Mutating an antibody Fv against a Zixibacteria zinc ribbon protein

The target was a putative zinc ribbon domain-containing protein, or possibly one domain of it, from unclassified candidate division Zixibacteria.

Target sequence: MPTSICKACARLMKEKEDFPRGNFDSDYCASCVDHKGNLKPRDIIRVNMIRYRVNNTGVSEEEAAEIVDNLMRSLPAWNKPKTPTT

Starting Fv, numbered sequentially along each chain: VH: QVQLQESGGGLVQPRGSLKLSCAASGFTFSKYQMNWVRQAPGKGLEWVARIMNKRMNYATYYADSVRDRFTISRDDSQSMLYLQMNNLKTEDTGIYYCVRDKYEWTLGYWGQGTTLTVSS VL: DIQLTQSPSSLAVSAGEKVTMNCKSSQNLLSDYYAIILLAWYRQKPGQSPKLLIYWGSRRFSGVPDRFTGSGSGTDFTLTISSVQAEDLAVYYCKQGNGYYTFGGGTKLEIK

The predicted pose of the binder on its target:
């Protein structure tokens, strides 16, 4: 099983169920796409990331939002490079 | 301005007991996970114990070296963290730091430390 | 169970020089659910408590100067100080974990 990192939320995709429709080439995890395979709105993904952290790590909602906002600014789905490099 | 002030250190004989305190201010104490970290004289850092916040039912975690001898606790109404240390050993000697989490799994804010000496 | 090995144990450099120190983990430090690198770096100046420098492998904590850079992934991590200043005299620790924490043995940096 390939291991990938979701480009929208940074979730580690390790199992078949983590990939949308079992597509191991997907850039996004199953939680970040809708039933047609389209990326969900940023705000929906943000809320889900905050909720997960609060419920599973116990951090405050305010700190979870700070964490998630900082992370999302660096993820490929939300941070488009301005200048290509090699 | 997160502030953490430890107290209660001192000289104790082996097999003795001592309770450390940490007074917290500058943040809503009840919302954060808290830790104790220690440092033996001239040595590195060793994590000792962690207590989760109210949302996580105050679950506690201990390093193997202190399991069953130390008890971490908190009083959210007074913004206080505690470490009850029983059956103390000479290797427990060191500076004990009160530490608040910042971000997931990061020991972000440290107090000044209080010194425990376990000696005959 | 996860061991962190820091190298070198000590070094001395002149002010203005570049310093590189390493932290090697016995296991991959990527978290289970979100791909967060569970590695942080701390600086402890003489007589002071530790202070957070780098979290999640490479992110600078608030107020940390740009000369500090964390890098690496998997099991091999590096802290780099691009131009050492006199105030950087300290012991540097790496730390891993997501609730059960382990520190490396430290790297002592001296300024010639």
């Amino acid at each position: 099983m390939p291991t990938s990192i979701c480009k929208a939320c940074a979730r580690l995709m390790k199992e078949k169920e983590d990939f949308p429709r079992g597509n191991f080439d997907s850039d996004y995890c199953a939680s970040c796409v809708d039933h047609k395979g389209n990326l969900k709105p940023r705000d929906i993904i943000r809320v889900n990331m905050i909720r997960y952290r609060v419920n599973n790590t116990g951090v405050s909602e305010e700190e979870a939002a700070e964490i998630v906002d900082n992370l999302m600014r660096s993820l490929p789905a939300w941070n488009k490079p301005k200048t290509p490099t090699t | 301005q997160v502030q953490l002030q430890e107290s209660g250190g001192g000289l104790v004989q082996p097999r003795g007991s001592l309770k450390l305190s940490c007074a917290a201010s500058g943040f809503t104490f009840s919302k954060y996970q808290m830790n104790w970290v220690r440092q033996a004289p001239g040595k590195g850092l060793e994590w000792v114990a962690r207590i989760m916040n109210k949302r996580m039912n105050y679950a506690t975690y201990y390093a193997d070296s202190v399991r069953d001898r130390f008890t971490i606790s908190r009083d959210d109404s007074q913004s206080m963290l505690y470490l009850q240390m029983n059956n103390l050993k000479t290797e427990d000697t060191g500076i004990y730091y009160c530490v608040r989490d910042k971000y997931e799994w990061t020991l972000g804010y440290w107090g000044q430390g209080t010194t425990l000496t376990v000696s005959s | 169970d996860i061991q962190l090995t820091q190298s070198p144990s000590s070094l001395a450099v002149s002010a203005g020089e570049k310093v590189t120190m390493n932290c090697k983990s016995s296991q991959n430090l990527l978290s289970d659910y979100y791909a967060i690198i569970l590695l942080a770096w701390y600086r402890q100046k003489p007589g002071q408590s530790p202070k957070l420098l780098i979290y999640w492998g490479s992110r600078r904590f608030s107020g940390v100067p740009d000369r500090f850079t964390g890098s690496g992934s998997g099991t091999d991590f590096t802290l780099t100080i691009s131009s050492v200043q006199a105030e950087d005299l300290a012991v540097y620790y790496c730390k891993q974990g997501n609730g059960y924490y382990t520190f490396g043995g430290g790297t002592k940096l001296e300024i010639k």

All structures and binding effects here were computational predictions; nothing was measured experimentally.

The first mutant was heavy p.Tyr32His/p.Gln33Ser, in CDR-H1. Tyr32 had only grazed target Ser60 and Glu63, while Gln33 hydrogen-bonded to the backbone of target Thr57. Predicted affinity rose, and this became the running best. His32 packed against target Glu63, Ser33 brushed target Gly58, and heavy Asn53 and Tyr103 gained packing. Smaller side chains may have let the loops settle differently, though neither mutation could be credited alone.

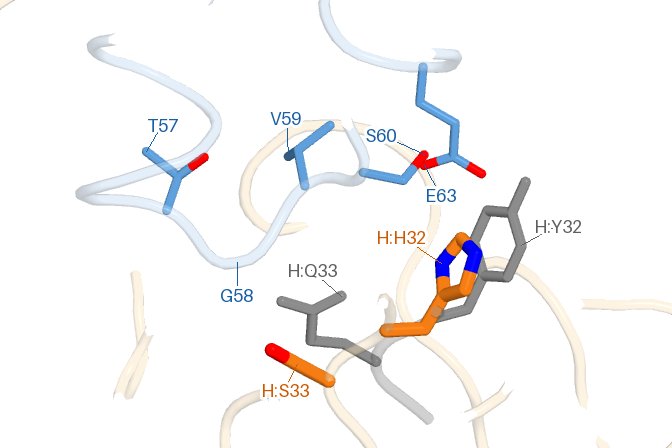
Heavy p.Tyr32His/p.Gln33Ser near target Thr57, Gly58 and Glu63, with old side chains gray, new ones orange and target residues blue. Here and below, any dashes link polar atoms that lie close in one sampled model; a bond that most other predictions lack is treated as absent in the text.

Next came heavy p.Arg55Asp/light p.Asp32Thr. Heavy Arg55, in CDR-H2, had rested on target Val54, and light Asp32, in CDR-L1, had formed a salt bridge with target Lys14. Predicted binding was greatly reduced, and no reliable pose emerged. Reversing one charge and removing another could both have hurt.

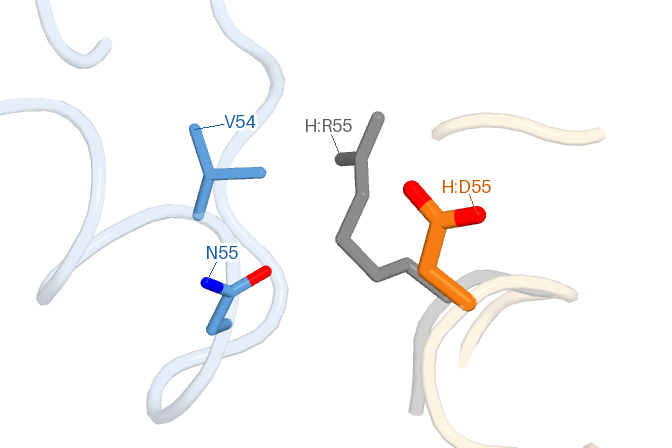
Heavy p.Arg55Asp beside target Val54 and Asn55, overlaid on the earlier design's pose.

Heavy p.Ser33Val/light p.Arg59Gly replaced the serine near target Gly58 and a CDR-L2 arginine that hydrogen-bonded to target Asn70. Predicted binding was essentially unchanged, so the running best stayed. Heavy Val33 packed on target Gly58, light Gly59 made no stable contact, and heavy Lys31, Asn53 and Tyr103 lost some packing. Gains and losses may have cancelled, or neither position mattered much.

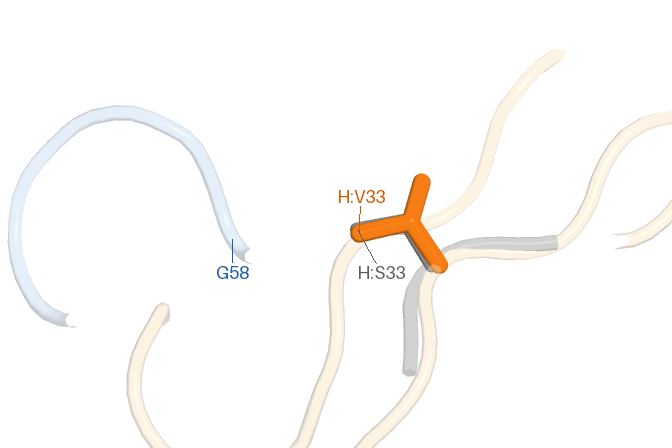
Heavy p.Ser33Val beside target Gly58.

Light p.Tyr34Leu changed a CDR-L1 ring that lay against target Cys9, Arg11, Tyr52 and Arg53. Predicted affinity was higher, and the mutation was carried forward. Leucine kept only the packing on target Tyr52 and Arg53, and light Ala35 lost its backbone hydrogen bond to target Ala10, but heavy Glu104 gained a hydrogen bond to target Thr57. A smaller hydrophobic residue probably let the antibody sit better against that helix.

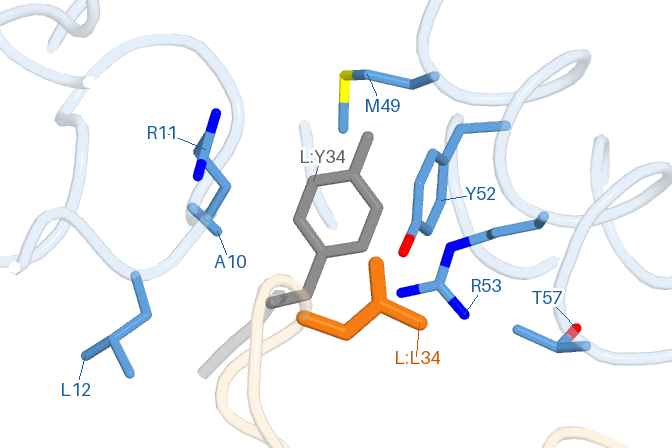
Light p.Tyr34Leu among target Arg11, Tyr52 and Arg53.

In light p.Asp32Glu/p.Tyr100Gly, the aspartate paired with target Lys14 was lengthened, and a CDR-L3 tyrosine with no lasting target contact was removed. Predicted affinity fell sharply. Glu32 still reached target Lys14 and Gly100 made no steady contact either, so the contacts offered little explanation.

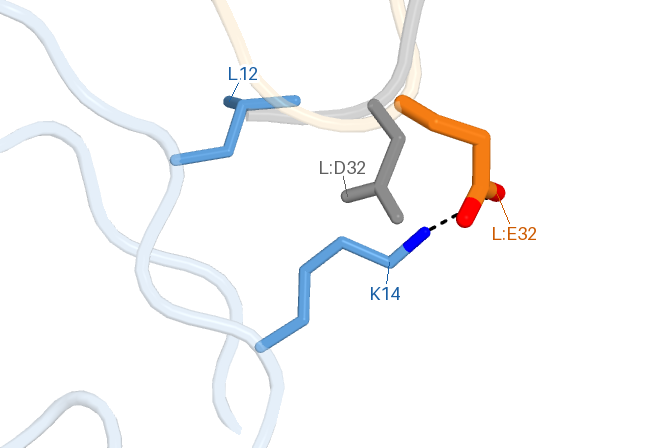
Light p.Asp32Glu near target Leu12 and Lys14.

Light p.Asp32Glu was then tried alone, again replacing the partner of target Lys14. It too was computed to be strongly unfavorable, so the CDR-L3 change was not needed for a large loss. The salt bridge survived, but heavy Lys31 stopped packing on target Ser60, and heavy Glu104 on target Arg53. The extra methylene may have shifted the antibody's seating despite preserving the charge.

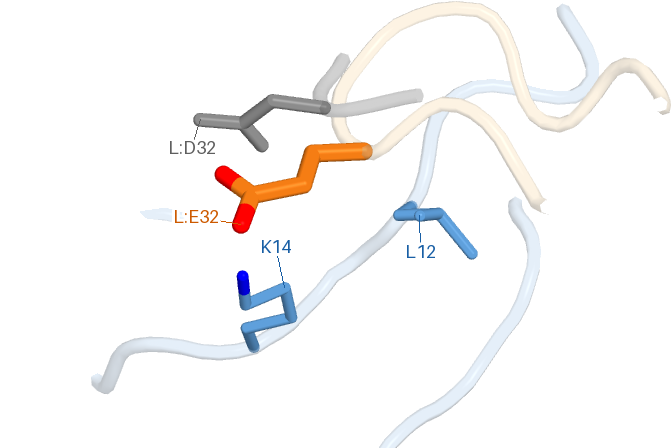
Light p.Asp32Glu on its own, with target Leu12 and Lys14.

Light p.Leu30Tyr/p.Leu34Pro altered two CDR-L1 leucines, the first skimming target Leu12 and the second resting on target Tyr52 and Arg53. Predicted affinity was much lower. Tyr30 found no stable contact, Pro34 lay against target Ala10, Arg53 and Leu71, and light Tyr33 lost its backbone hydrogen bond to target Leu12. Proline restricts the backbone and could have distorted the loop, although its effect was not isolated.

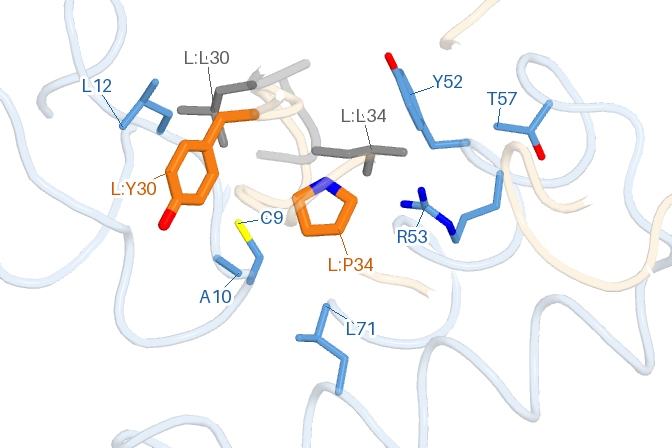
Light p.Leu30Tyr/p.Leu34Pro with target Ala10, Leu12, Tyr52, Arg53 and Leu71.

Heavy p.Arg100Asn/p.Glu104Tyr took two charges out of CDR-H3. Arg100 had formed a salt bridge with target Glu63. Glu104 had paired with target Arg53, hydrogen-bonded to target Thr57 and packed on target Val59. Predicted binding dropped steeply, and the complex could not be modelled with confidence. Losing charge complementarity to the target's helices was a plausible cause, with each mutation's share unknown.

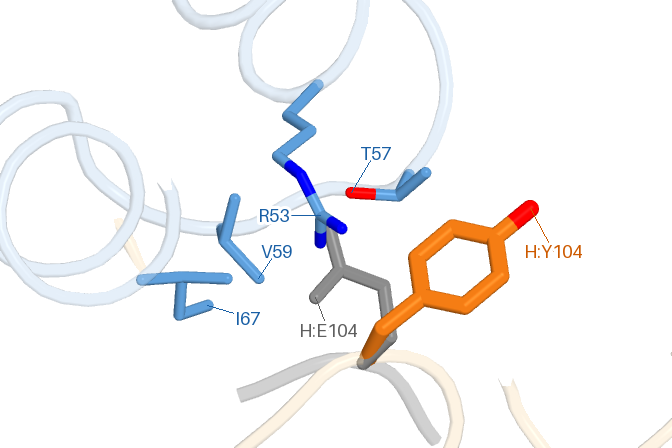
Heavy p.Glu104Tyr near target Arg53, Thr57 and Val59, superimposed on the earlier design's pose.

Heavy p.Lys102Arg exchanged one basic CDR-H3 residue for another, where lysine had packed and formed a salt bridge with target Glu63. The swap was computed to be very unfavorable. Arginine bridged to both target Glu63 and Glu66, while heavy Tyr103 lost its packing on Glu63. The contacts did not account for so large a drop, but an added salt bridge was evidently no guarantee of a gain.

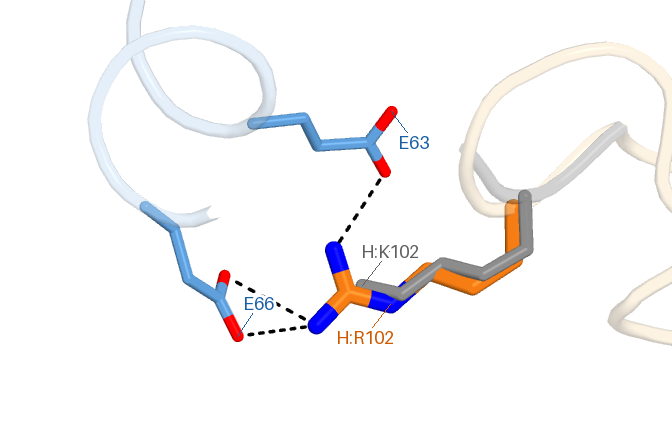
Heavy p.Lys102Arg facing target Glu63 and Glu66.

The next mutant was heavy p.Asn53His/light p.Ser31Asp. Heavy Asn53, in CDR-H2, had packed on target Gly58 and hydrogen-bonded to its backbone, while light Ser31 made only glancing contact with target Leu12. Predicted affinity fell a long way, leaving no dependable pose. Histidine may have been too bulky for the glycine loop, or a new acid beside light Asp32 may have disturbed CDR-L1.

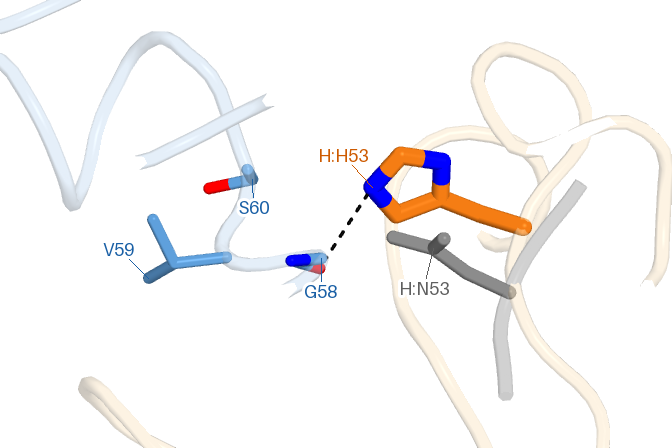
Heavy p.Asn53His beside target Gly58, Val59 and Ser60.

Light p.Tyr33Glu replaced a CDR-L1 tyrosine that packed on target Arg11 and Tyr52 and shared a backbone hydrogen bond with target Leu12. Predicted binding was much reduced. Glutamate hydrogen-bonded to target Tyr52 but kept neither the packing nor the backbone bond. The ring had probably helped hold the loop against the target's strand, which an acid could not do even near an arginine.

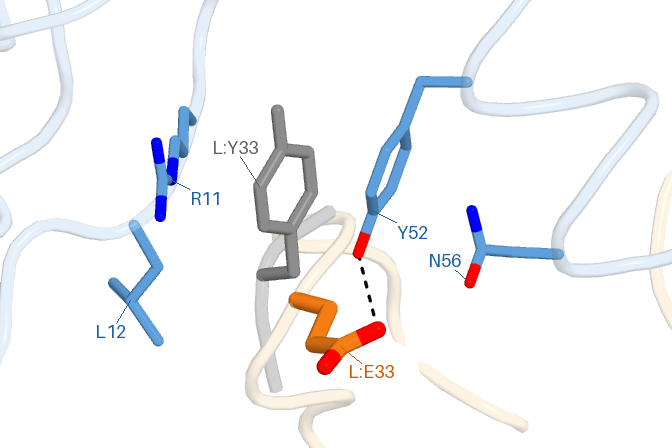
Light p.Tyr33Glu with target Arg11, Leu12 and Tyr52.

Heavy p.Met56Leu/light p.Tyr33Glu combined that same tyrosine replacement with a change to the CDR-H2 methionine lying on target Asn56. Predicted affinity was again far below the running best. Heavy Leu56 packed on target Thr57 and Gly58, while light Glu33 hardly reached target Arg11, Leu12 or Tyr52. Since the glutamate alone had caused a large loss, this said little about the leucine.

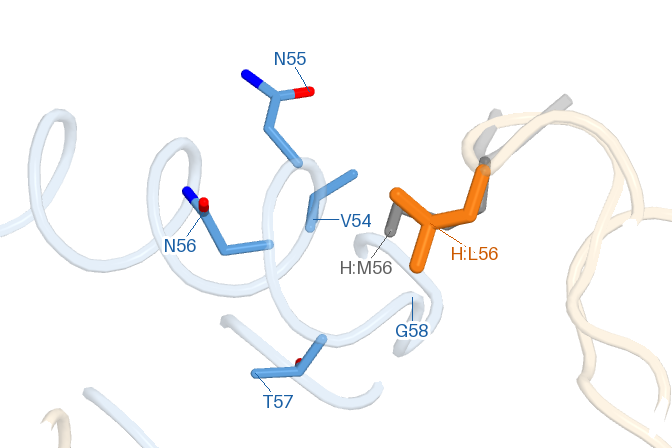
Heavy p.Met56Leu alongside target Asn56, Thr57 and Gly58.

Heavy p.Met56Leu/p.Asp101Glu again replaced the methionine on target Asn56, this time with a mutation at a CDR-H3 aspartate that had no steady target contact. Predicted affinity rose, and both mutations entered the running best. Leu56 packed along target Asn55, Asn56, Thr57 and Gly58, whereas Glu101 only brushed target Glu63. The branched leucine seemed to suit the end of that helix, but Glu101 could also have helped by adjusting CDR-H3, and neither was tested alone.

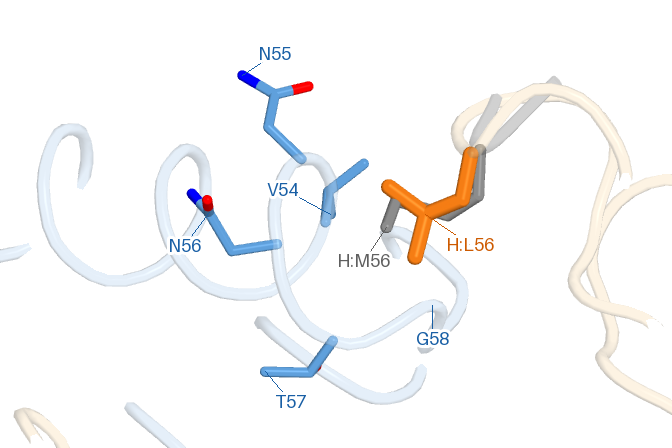
Heavy p.Met56Leu with the target stretch from Val54 to Gly58.

Heavy p.Trp105Phe/light p.Tyr33Asp changed the CDR-H3 tryptophan on target Thr57 and the tyrosine contacting target Arg11, Leu12 and Tyr52. The pair was computed to be highly unfavorable. Heavy Phe105 still packed on target Thr57. Light Asp33 packed and hydrogen-bonded with target Tyr52 but lost Arg11 and the backbone bond to Leu12. That echoed the glutamate result and made light position 33 the likelier cause, without clearing the phenylalanine.

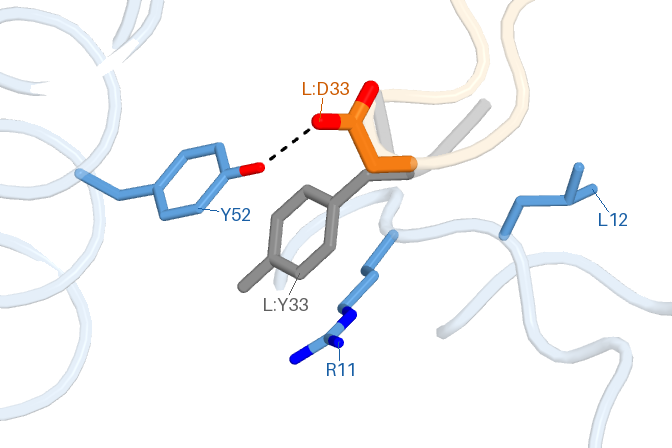
Light p.Tyr33Asp near target Arg11, Leu12 and Tyr52.

Heavy p.Arg55Asn shortened a side chain that packed on target Val54 and now also hydrogen-bonded to target Asn55. Predicted affinity was lower. The asparagine kept the packing but lost the hydrogen bond. Arginine's reach or positive charge probably mattered, consistent with the earlier mutant carrying aspartate here.

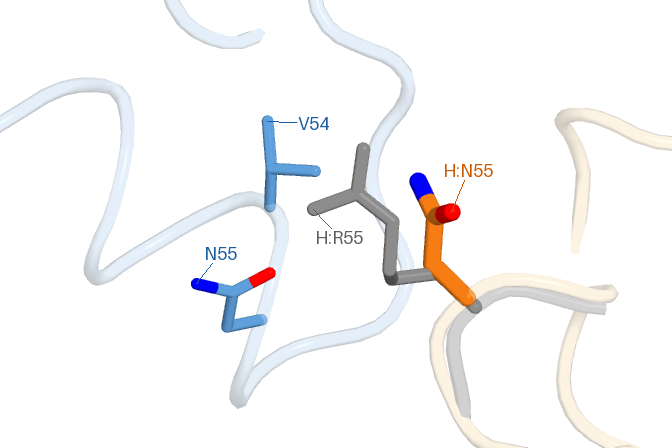
Heavy p.Arg55Asn beside target Val54 and Asn55.

Light p.Ala35Trp enlarged a small CDR-L1 residue resting on target Leu12. Predicted binding was severely reduced. Tryptophan still touched that leucine, but light Tyr33 lost its backbone bond to it, and heavy Glu104 lost its packing on target Arg53. The indole likely pushed the loop out of position.

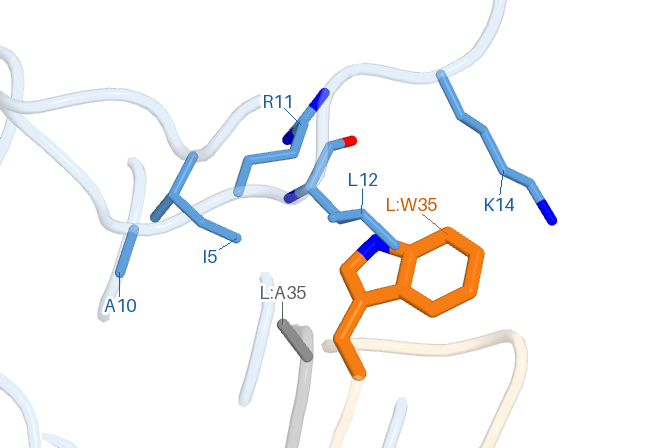
Light p.Ala35Trp among target Ile5, Ala10 and Leu12.

Heavy p.Lys102Trp/light p.Asp32Glu changed the salt bridge partners of target Glu63 and Lys14, respectively. Predicted affinity fell, though less steeply than with light p.Asp32Glu alone in an earlier background. Light Glu32 kept its bridge, heavy Trp102 only grazed target Glu63, and heavy Tyr103 traded its backbone hydrogen bond to that residue for packing. Heavy Arg55 gained a salt bridge to target Glu61, which may have softened the loss. The tryptophan's own effect remained unresolved.

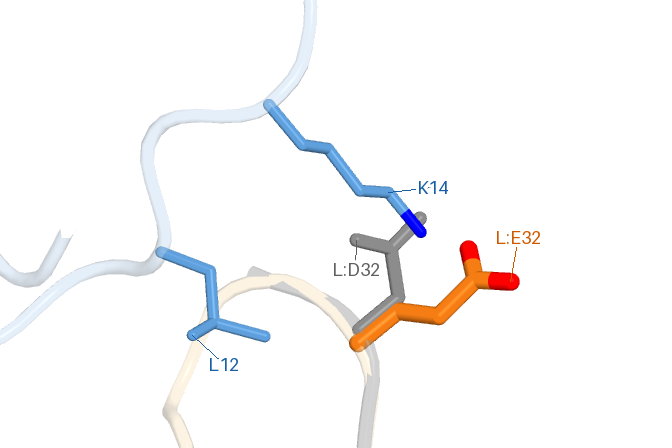
Light p.Asp32Glu, from the mutant also carrying heavy p.Lys102Trp, with target Leu12 and Lys14.

The best design overall carried heavy p.Tyr32His/p.Gln33Ser/p.Met56Leu/p.Asp101Glu and light p.Tyr34Leu. Its predicted affinity was far higher than that of the starting Fv, and its interface was modelled with confidence.

Best design: VH: QVQLQESGGGLVQPRGSLKLSCAASGFTFSKHSMNWVRQAPGKGLEWVARIMNKRLNYATYYADSVRDRFTISRDDSQSMLYLQMNNLKTEDTGIYYCVREKYEWTLGYWGQGTTLTVSS VL: DIQLTQSPSSLAVSAGEKVTMNCKSSQNLLSDYLAIILLAWYRQKPGQSPKLLIYWGSRRFSGVPDRFTGSGSGTDFTLTISSVQAEDLAVYYCKQGNGYYTFGGGTKLEIK

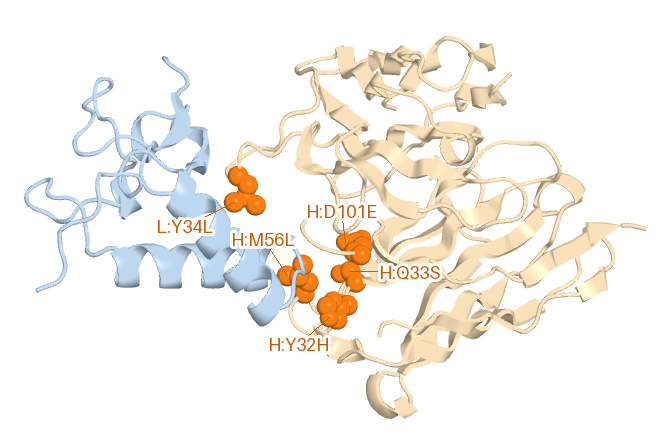
The whole final complex, with the target pale blue, the binder pale orange and side chains that differ from the start as orange spheres.

On the heavy chain, the predictions favored charges that complemented the target's helices: Lys31 against target Glu62, Arg100 and Lys102 against target Glu63, and Glu104 against target Arg53 and Thr57. Aromatics sat alongside, with heavy Tyr103 on target Glu66 and Ile67, heavy Trp105 on target Thr57 and light Trp56 on target Ile67. The target stretch from Val54 to Gly58 was best served by a long basic heavy Arg55, a hydrophobic heavy Leu56 and a compact hydrogen-bonding heavy Asn53, with the smaller His32 and Ser33 in CDR-H1. Several of these residues were changed only in pairs, or never, so their individual importance was uncertain.

On the light chain, the predictions favored a closely fitted CDR-L1: the short acid Asp32 for target Lys14, aromatic Tyr33 on target Arg11 and Tyr52 with its backbone bonded to Leu12, medium-sized hydrophobic Leu34 on target Tyr52 and Arg53, and small Ala35 against target Leu12. They argued against acids at light 33, bulk at light 35, shortening heavy Arg55 and probably proline at light 34. Even keeping the charge was not enough, since glutamate at light 32 and arginine at heavy 102 both retained their salt bridges while sharply lowering predicted affinity.